A nanobody against 4a-hydroxytetrahydrobiopterin dehydratase

The surface covered by this nanobody comprised two helical stretches and their adjoining loops on 4a-hydroxytetrahydrobiopterin dehydratase from an Actinomycetes bacterium. Aliphatic side chains lay there among acidic ones. All structures and binding outcomes described here were computed, and none was measured.

Target sequence: MSSAAPLSHEVIDAALADSPWVRDGDVMTLTKTCGSFPESLGFVVAVGAIAESLDHHPDIAIAYTKVTLRVSTHDAGALTEKDLELAARVDKLA

Starting nanobody: QVQLQESGGGSVQPGGSLTLSCAASGYISDDYVVGWFRQAPGKENEGVAAINIKKDKTTYADSVKGRFTISRDNAKDTVYLRMNSLKPEDTAIYYCASLQHDPRTGRYSLYWGQGTQVTVSS

A model of the two together, with the target as the first chain:
Amino acid sequence: MSSAAPLSHEVIDAALADSPWVRDGDVMTLTKTCGSFPESLGFVVAVGAIAESLDHHPDIAIAYTKVTLRVSTHDAGALTEKDLELAARVDKLA
Amino acid sequence: QVQLQESGGGSVQPGGSLTLSCAASGYISDDYVVGWFRQAPGKENEGVAAINIKKDKTTYADSVKGRFTISRDNAKDTVYLRMNSLKPEDTAIYYCASLQHDPRTGRYSLYWGQGTQVTVSS
């Protein structure tokens, strides 16, 4: 039941040094423009598989070829290592 | 298993300086972040500063920007927090923590030190 421990914004920002994810408050956001609509759907499906395996799910928005992911750890009221694990796994997708 | 040892705490007058050290052992890669946190009596933990060891990226809380500097020793296992222009509100127990990342699995693990007291008073 208990969630991961809250991480400070300073630790999160340092962890995201080379990542395309951006922190705004207690939310991490990734925006990706795909080469086609089918590619954007494929990316969303891959993200979904990662989220399900981690039992930690981002909000996902698709606008044609643009996909926006937003993730936070609601029950901690903060960002946690769960958010970073999701981001790291998503970053491994080409 | 990562173990962390803080040192360098003590008492100073307002405007004084201290340097804290966080010595680490047992880490399994160079892909980690070291953060400094502090807790004053009756208050929540707050972040102070962090450094990404692999990328050498530093971050600071607004309340300490321009006064505190986080750095690392190149050979090493040691992260420093140089604290200048200290104020009474900087009085707290200071903890270092290490956020270890295993790039093979994507997992993060968090390890804490025992804490060191910093007191700033007239």

Numbering is sequential along each chain and follows no antibody scheme. Each variant was built on and compared with the baseline, the best design up to that point.

1. The mutation p.Arg107Lys replaced a CDR3 arginine that only grazed target Glu85. Predicted binding was essentially unchanged, and arginine stayed. Lysine made the same marginal contact, and although binder Leu99 now rested against target Leu7, this brought no evident benefit.

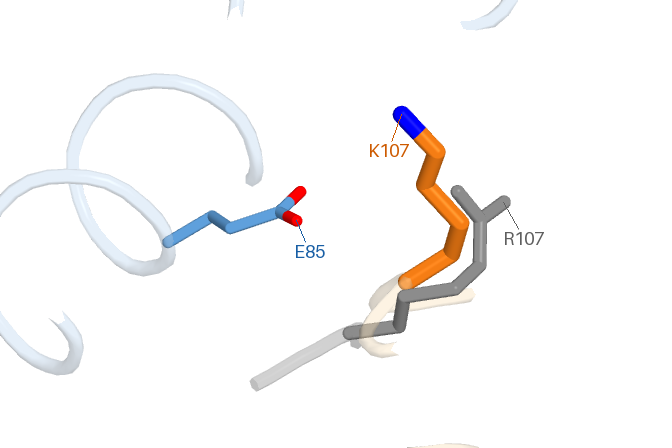
The site of p.Arg107Lys with target Glu85, showing the old side chain in gray, the new one in orange and the target in blue. Dashes in these pictures mark polar contacts in a single prediction; only those that persist from model to model count as bonds in the text.

2. Also in CDR3, p.Leu99Arg changed a leucine in light contact with target Leu7, Val11, Ala15 and Leu84. Predicted affinity decreased sharply, and the variant was dropped. No reliable pose emerged, plausibly because a long, charged side chain was hard to accommodate among these nonpolar groups.

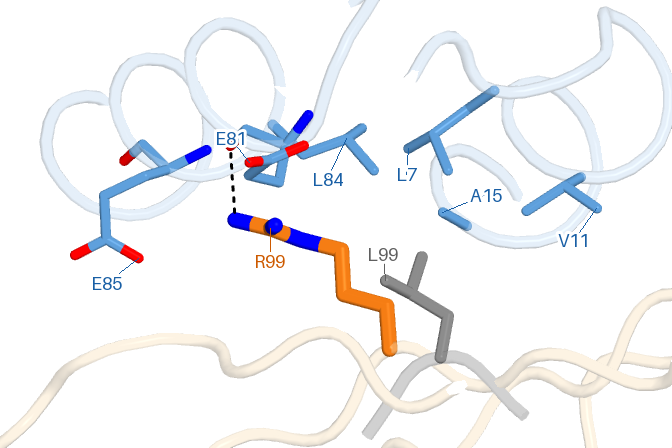
The site of p.Leu99Arg with target Leu7, Val11, Ala15, Glu81, Leu84 and Glu85.

3. In CDR2, p.Lys55Arg altered a lysine lying against target Ala17 and Asp18. Predicted affinity held about level, so the baseline stood. Arginine kept both contacts and formed a salt bridge with Asp18, which perhaps gained little in competition with water.

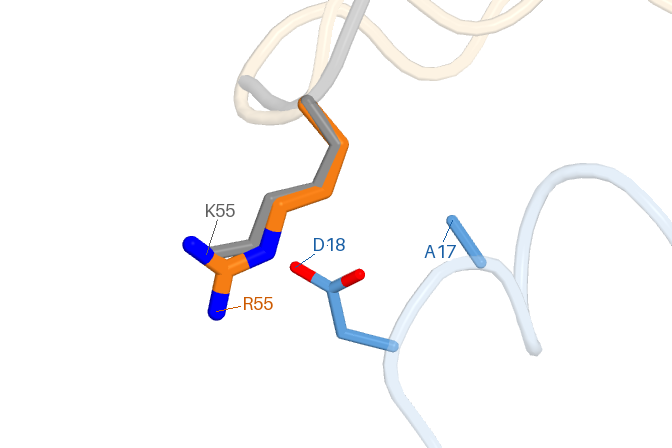
The site of p.Lys55Arg with target Ala17 and Asp18.

4. The mutation p.Gly35Leu added a side chain to a CDR1 glycine that just reached target Val11. Predicted binding was far weaker, and glycine was retained. The complex could not be modelled with confidence, suggesting that there was too little room for leucine.

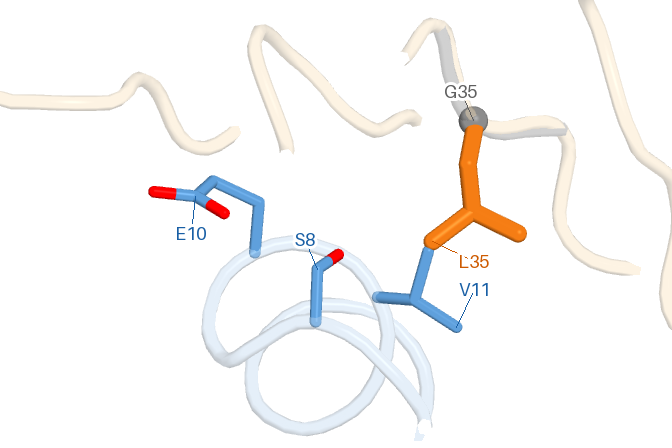
The p.Gly35Leu variant laid onto the baseline pose, with target Ser8, Glu10 and Val11.

5. With p.Leu110Arg, the change fell on a CDR3 leucine packed against target Leu7. Predicted affinity increased, and this variant became the baseline. Arginine preserved that contact, met target Ala5 and hydrogen-bonded to its backbone, and formed a salt bridge with target Glu81. Its aliphatic stem probably stood in for leucine while its charged tip reached polar partners.

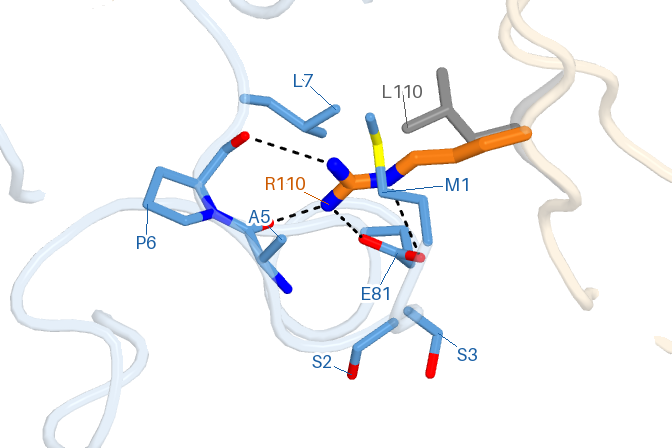
The site of p.Leu110Arg with target residues including Ala5, Leu7 and Glu81.

6. The mutation p.Ala50Ser put a hydroxyl on a CDR2 alanine nestled against target Glu10 and Val11. Predicted binding became weaker, so alanine stayed. Serine touched the same residues, leaving the loss unexplained by contacts, though partly burying a polar group may have been costly.

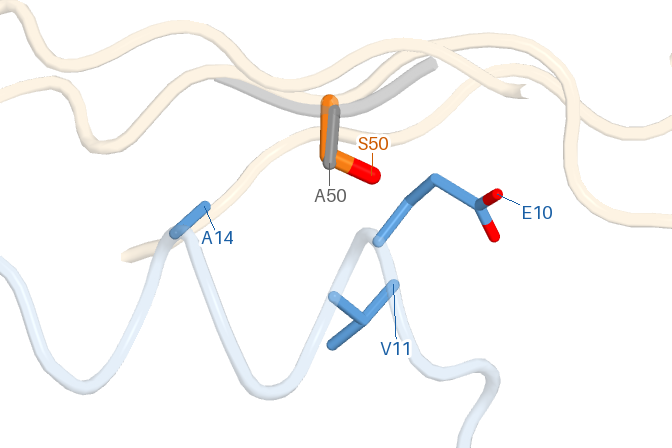
The site of p.Ala50Ser with target Glu10, Val11 and Ala14.

7. In p.Thr59Arg, the original CDR2 threonine contacted target Glu10, Asp13 and Ala14 and hydrogen-bonded to the Glu10 backbone. There was no appreciable change in predicted affinity, and the mutation was not kept. Arginine retained all three neighbours without the hydrogen bond, and its charge apparently brought no net advantage beside the two acids.

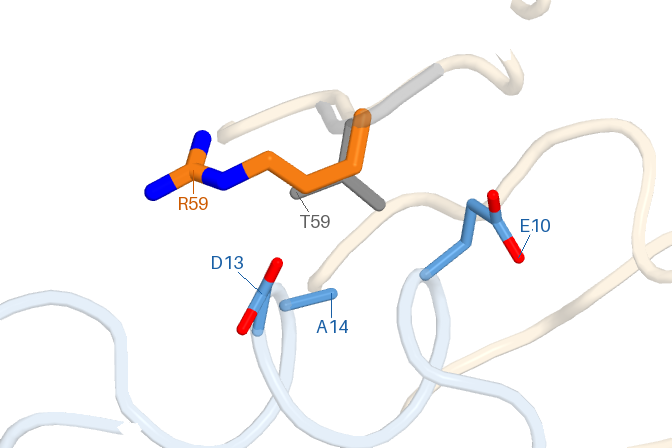
The site of p.Thr59Arg with target Glu10, Asp13 and Ala14.

8. The mutation p.Thr59Ser trimmed the same threonine beside target Glu10, Asp13 and Ala14. Predicted binding was comparable, leaving the baseline in place. Serine lost the hydrogen bond and touched only Glu10, while binder Leu99 gained contact with target Val11. The threonine's particular interactions therefore seemed dispensable.

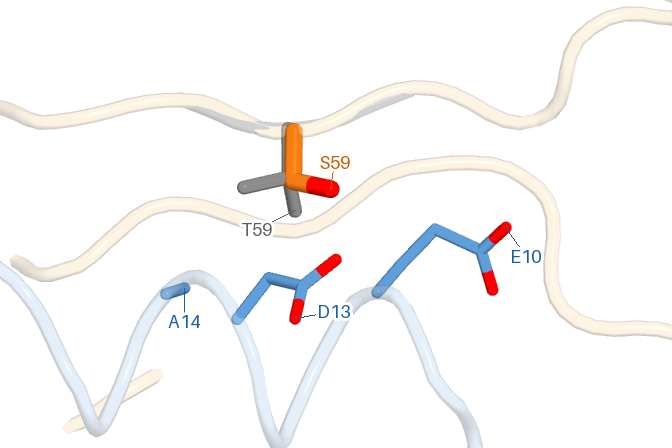
The site of p.Thr59Ser with target Glu10, Asp13 and Ala14.

9. One CDR3 variant combined p.Leu99Met, p.Tyr108Val and p.Arg110Gly. Leu99 had skimmed target Leu7, Val11, Glu81 and Leu84, Tyr108 had covered target Glu81, Leu84 and Glu85, and Arg110 had engaged target Ala5, Leu7 and Glu81. Predicted affinity decreased greatly, and all three were discarded. No dependable pose was found. Losing two large contacting side chains was a likely cause, but the individual effects could not be separated.

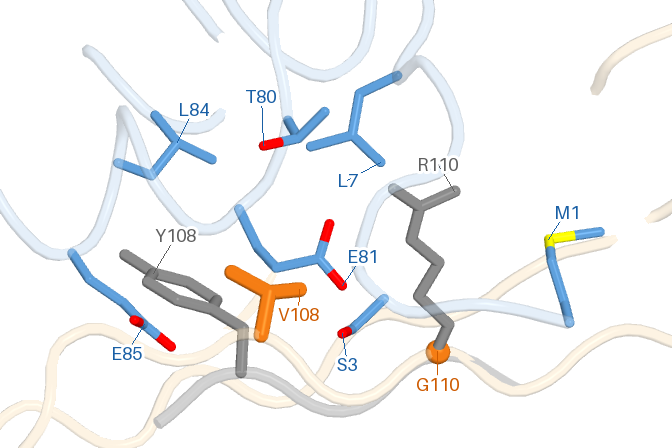
The p.Tyr108Val and p.Arg110Gly sites laid onto the baseline pose, with target residues including Leu7, Glu81, Leu84 and Glu85.

10. Next, p.Thr59Lys accompanied p.Leu99Phe, changing the threonine on target Glu10, Asp13 and Ala14 and the leucine loosely adjoining target Leu7, Val11, Glu81 and Leu84. The pair gave weaker predicted binding and was set aside. Lysine kept the threonine's neighbours without its hydrogen bond, and phenylalanine pressed against Leu7 and Val11. The earlier tolerance at position 59 cast suspicion on the bulky ring, although it was never tested alone.

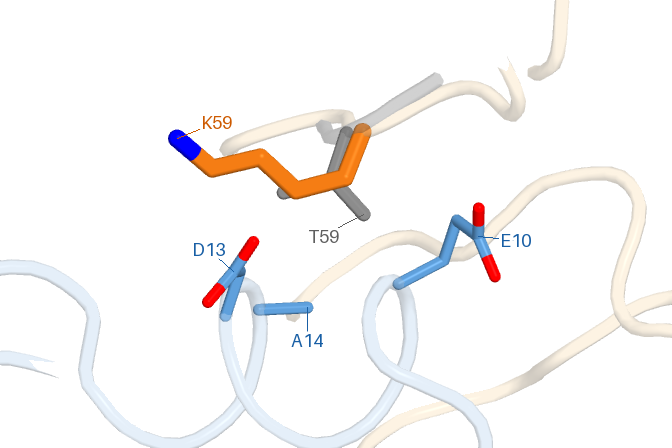
The site of p.Thr59Lys with target Glu10, Asp13 and Ala14.

11. The mutation p.Tyr108His replaced the tyrosine that spanned target Glu81, Leu84 and Glu85 and whose backbone hydrogen-bonded to Glu85. Predicted affinity decreased, so tyrosine remained. Histidine held only Leu84, probably because its smaller, more polar ring covered less of the helix. Binder Leu99 gained contact with target Val11, and the backbone of binder Arg104 hydrogen-bonded to target Lys92, but these evidently did not compensate.

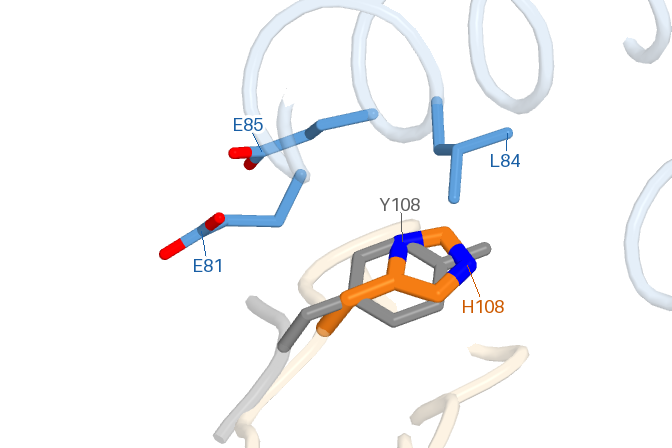
The site of p.Tyr108His with target Glu81, Leu84 and Glu85.

12. In CDR3, p.Gly106Leu was paired with p.Ser109Lys. The glycine had brushed target Glu85, and the serine had no consistent target partner. Predicted binding was stronger, and both mutations entered the baseline. Leu106 lay against target Ala88, Arg89 and Lys92, whereas Lys109 made no lasting contact. Packing against alanine and the aliphatic stems of the basic residues offered a plausible explanation, though the lysine's charge might also have helped on this acidic target.

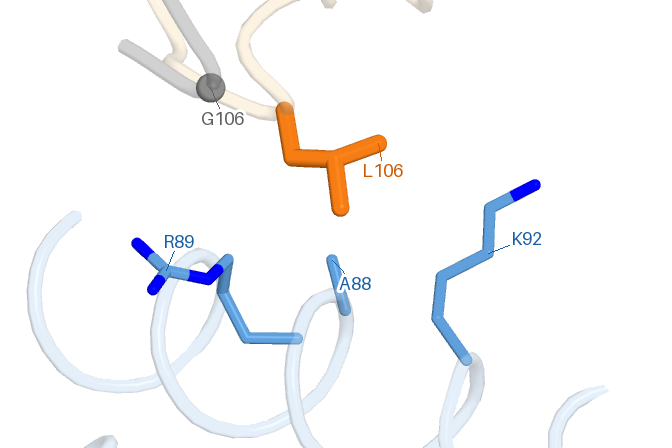
The site of p.Gly106Leu with target Ala88, Arg89 and Lys92.

13. The mutation p.Gly35Asn placed a polar side chain on the glycine bordering target Val11. A large decrease in predicted affinity followed, and the variant was rejected. The nanobody shifted, with Asn35 touching target Gly77 and hydrogen-bonding to the backbone of target Ala76. Binder Val33 and Leu106 lost target Val11 and Ala88, respectively. As with leucine, the original pose seemed to lack space for the side chain.

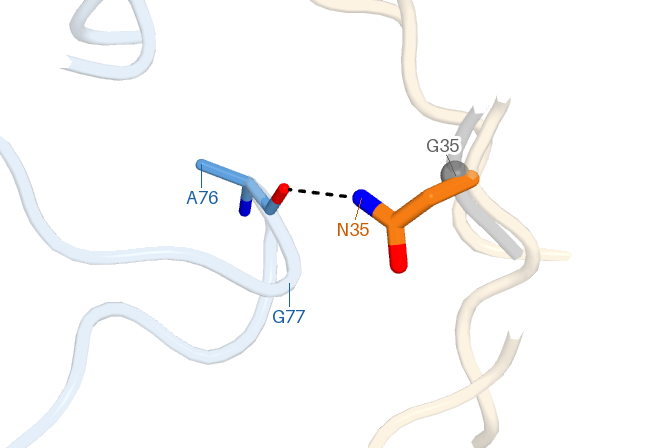
The site of p.Gly35Asn with target Ala76 and Gly77, with the baseline nanobody laid onto the new pose.

14. Together, p.Asp56Asn in CDR2 and p.Gln100Glu and p.Asp102Asn in CDR3 changed three residues lacking persistent target contacts. Predicted affinity increased, and all three were carried into the baseline. None of the replacements engaged the target steadily, although binder Leu99 settled against target Val11. That contact had also appeared without a gain, so the contacts did not explain the result. Removing one net negative charge may have eased repulsion from the acidic surface.

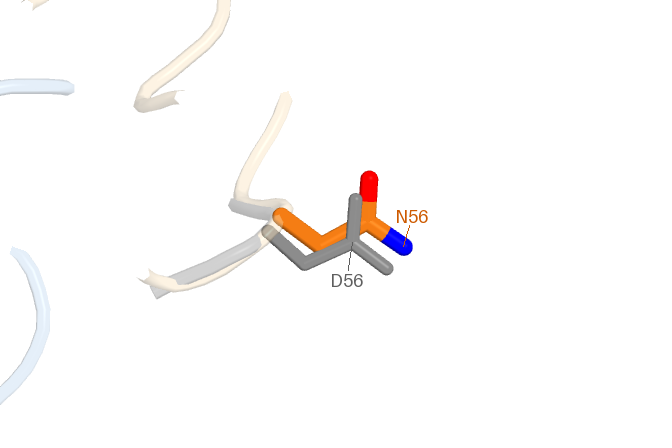
The site of p.Asp56Asn, with no target residue near enough to be drawn.

15. Another variant combined p.Val33Ile, p.Asn56Asp and p.Arg110Tyr. Val33 in CDR1 had sat on target Val11, Ala14 and Ala15, Asn56 had no regular partner, and Arg110 had linked target Ala5, Leu7 and Glu81. Predicted binding stayed much the same, and the baseline was kept. Isoleucine preserved the valine's contacts, but tyrosine retained only Leu7. Binder Lys55 and Tyr108 also lost target Asp18 and Glu81, respectively. The contacts did not account for the level outcome, which suggested either compensation or a replaceable salt bridge.

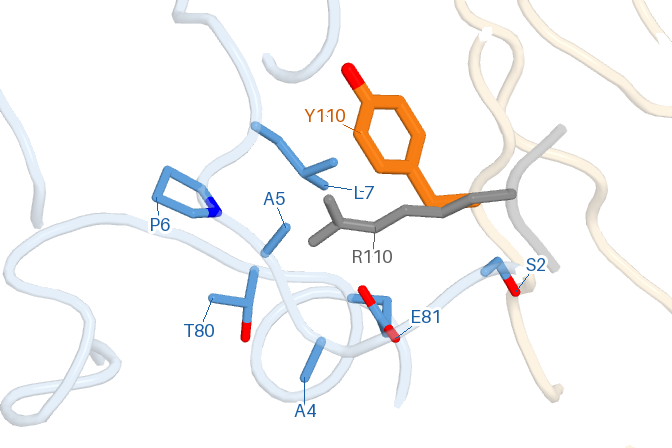
The site of p.Arg110Tyr with target residues including Ala5, Leu7 and Glu81.

16. The mutations p.Val33Trp, p.Lys57Ile and p.Thr59Val came together. Val33 had contacted target Val11, Ala14 and Ala15, Lys57 had leaned on target Ala17, and Thr59 had met target Glu10, Asp13 and Ala14. Predicted binding was much weaker, and none was adopted. The nanobody could not be placed reliably. Tryptophan may have been too large to sit against the helix, but no mutation was isolated.

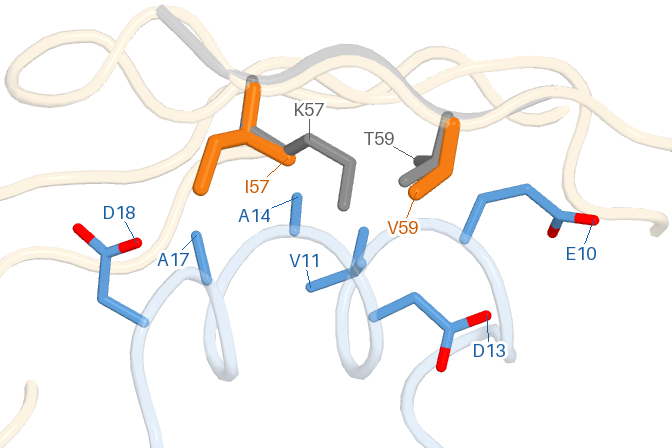
The p.Thr59Val and p.Lys57Ile sites laid onto the baseline pose, with target residues including Glu10, Asp13, Ala14 and Ala17.

The best design was variant 14, carrying p.Asp56Asn, p.Gln100Glu, p.Asp102Asn, p.Gly106Leu, p.Ser109Lys and p.Leu110Arg. Its predicted binding was far stronger than that of the starting nanobody, and its interface was modelled with confidence.

Final nanobody: QVQLQESGGGSVQPGGSLTLSCAASGYISDDYVVGWFRQAPGKENEGVAAINIKKNKTTYADSVKGRFTISRDNAKDTVYLRMNSLKPEDTAIYYCASLEHNPRTLRYKRYWGQGTQVTVSS

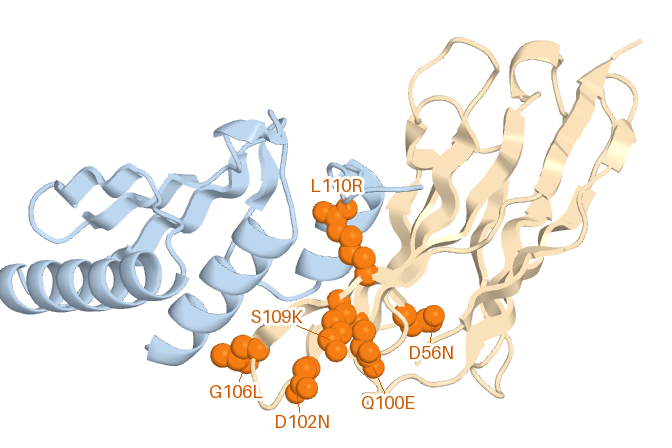
The final complex, with the target in pale blue, the nanobody in pale orange and side chains differing from the start as orange spheres.

For this target, the predictions favored compact nonpolar side chains at binder positions 33 and 50, against the helix bearing target Val11 and Ala14, with glycine at 35 and leucine at 99. Binder Asn52, Lys55 and Thr59 hydrogen-bonded to the target backbone along this stretch, although position 59 tolerated both arginine and serine. In CDR3, the favored arrangement had tyrosine at 108 across target Glu81, Leu84 and Glu85, and arginine at 110 between target Ala5, Leu7 and Glu81. Leucine at 106, reaching target Ala88, Arg89 and Lys92, and a less negative binder were also favored, though only as parts of combined changes. The predictions argued against adding a side chain at 35, arginine at 99, a hydroxyl at 50 and a smaller ring at 108, and more tentatively against large aromatics at 33 or 99.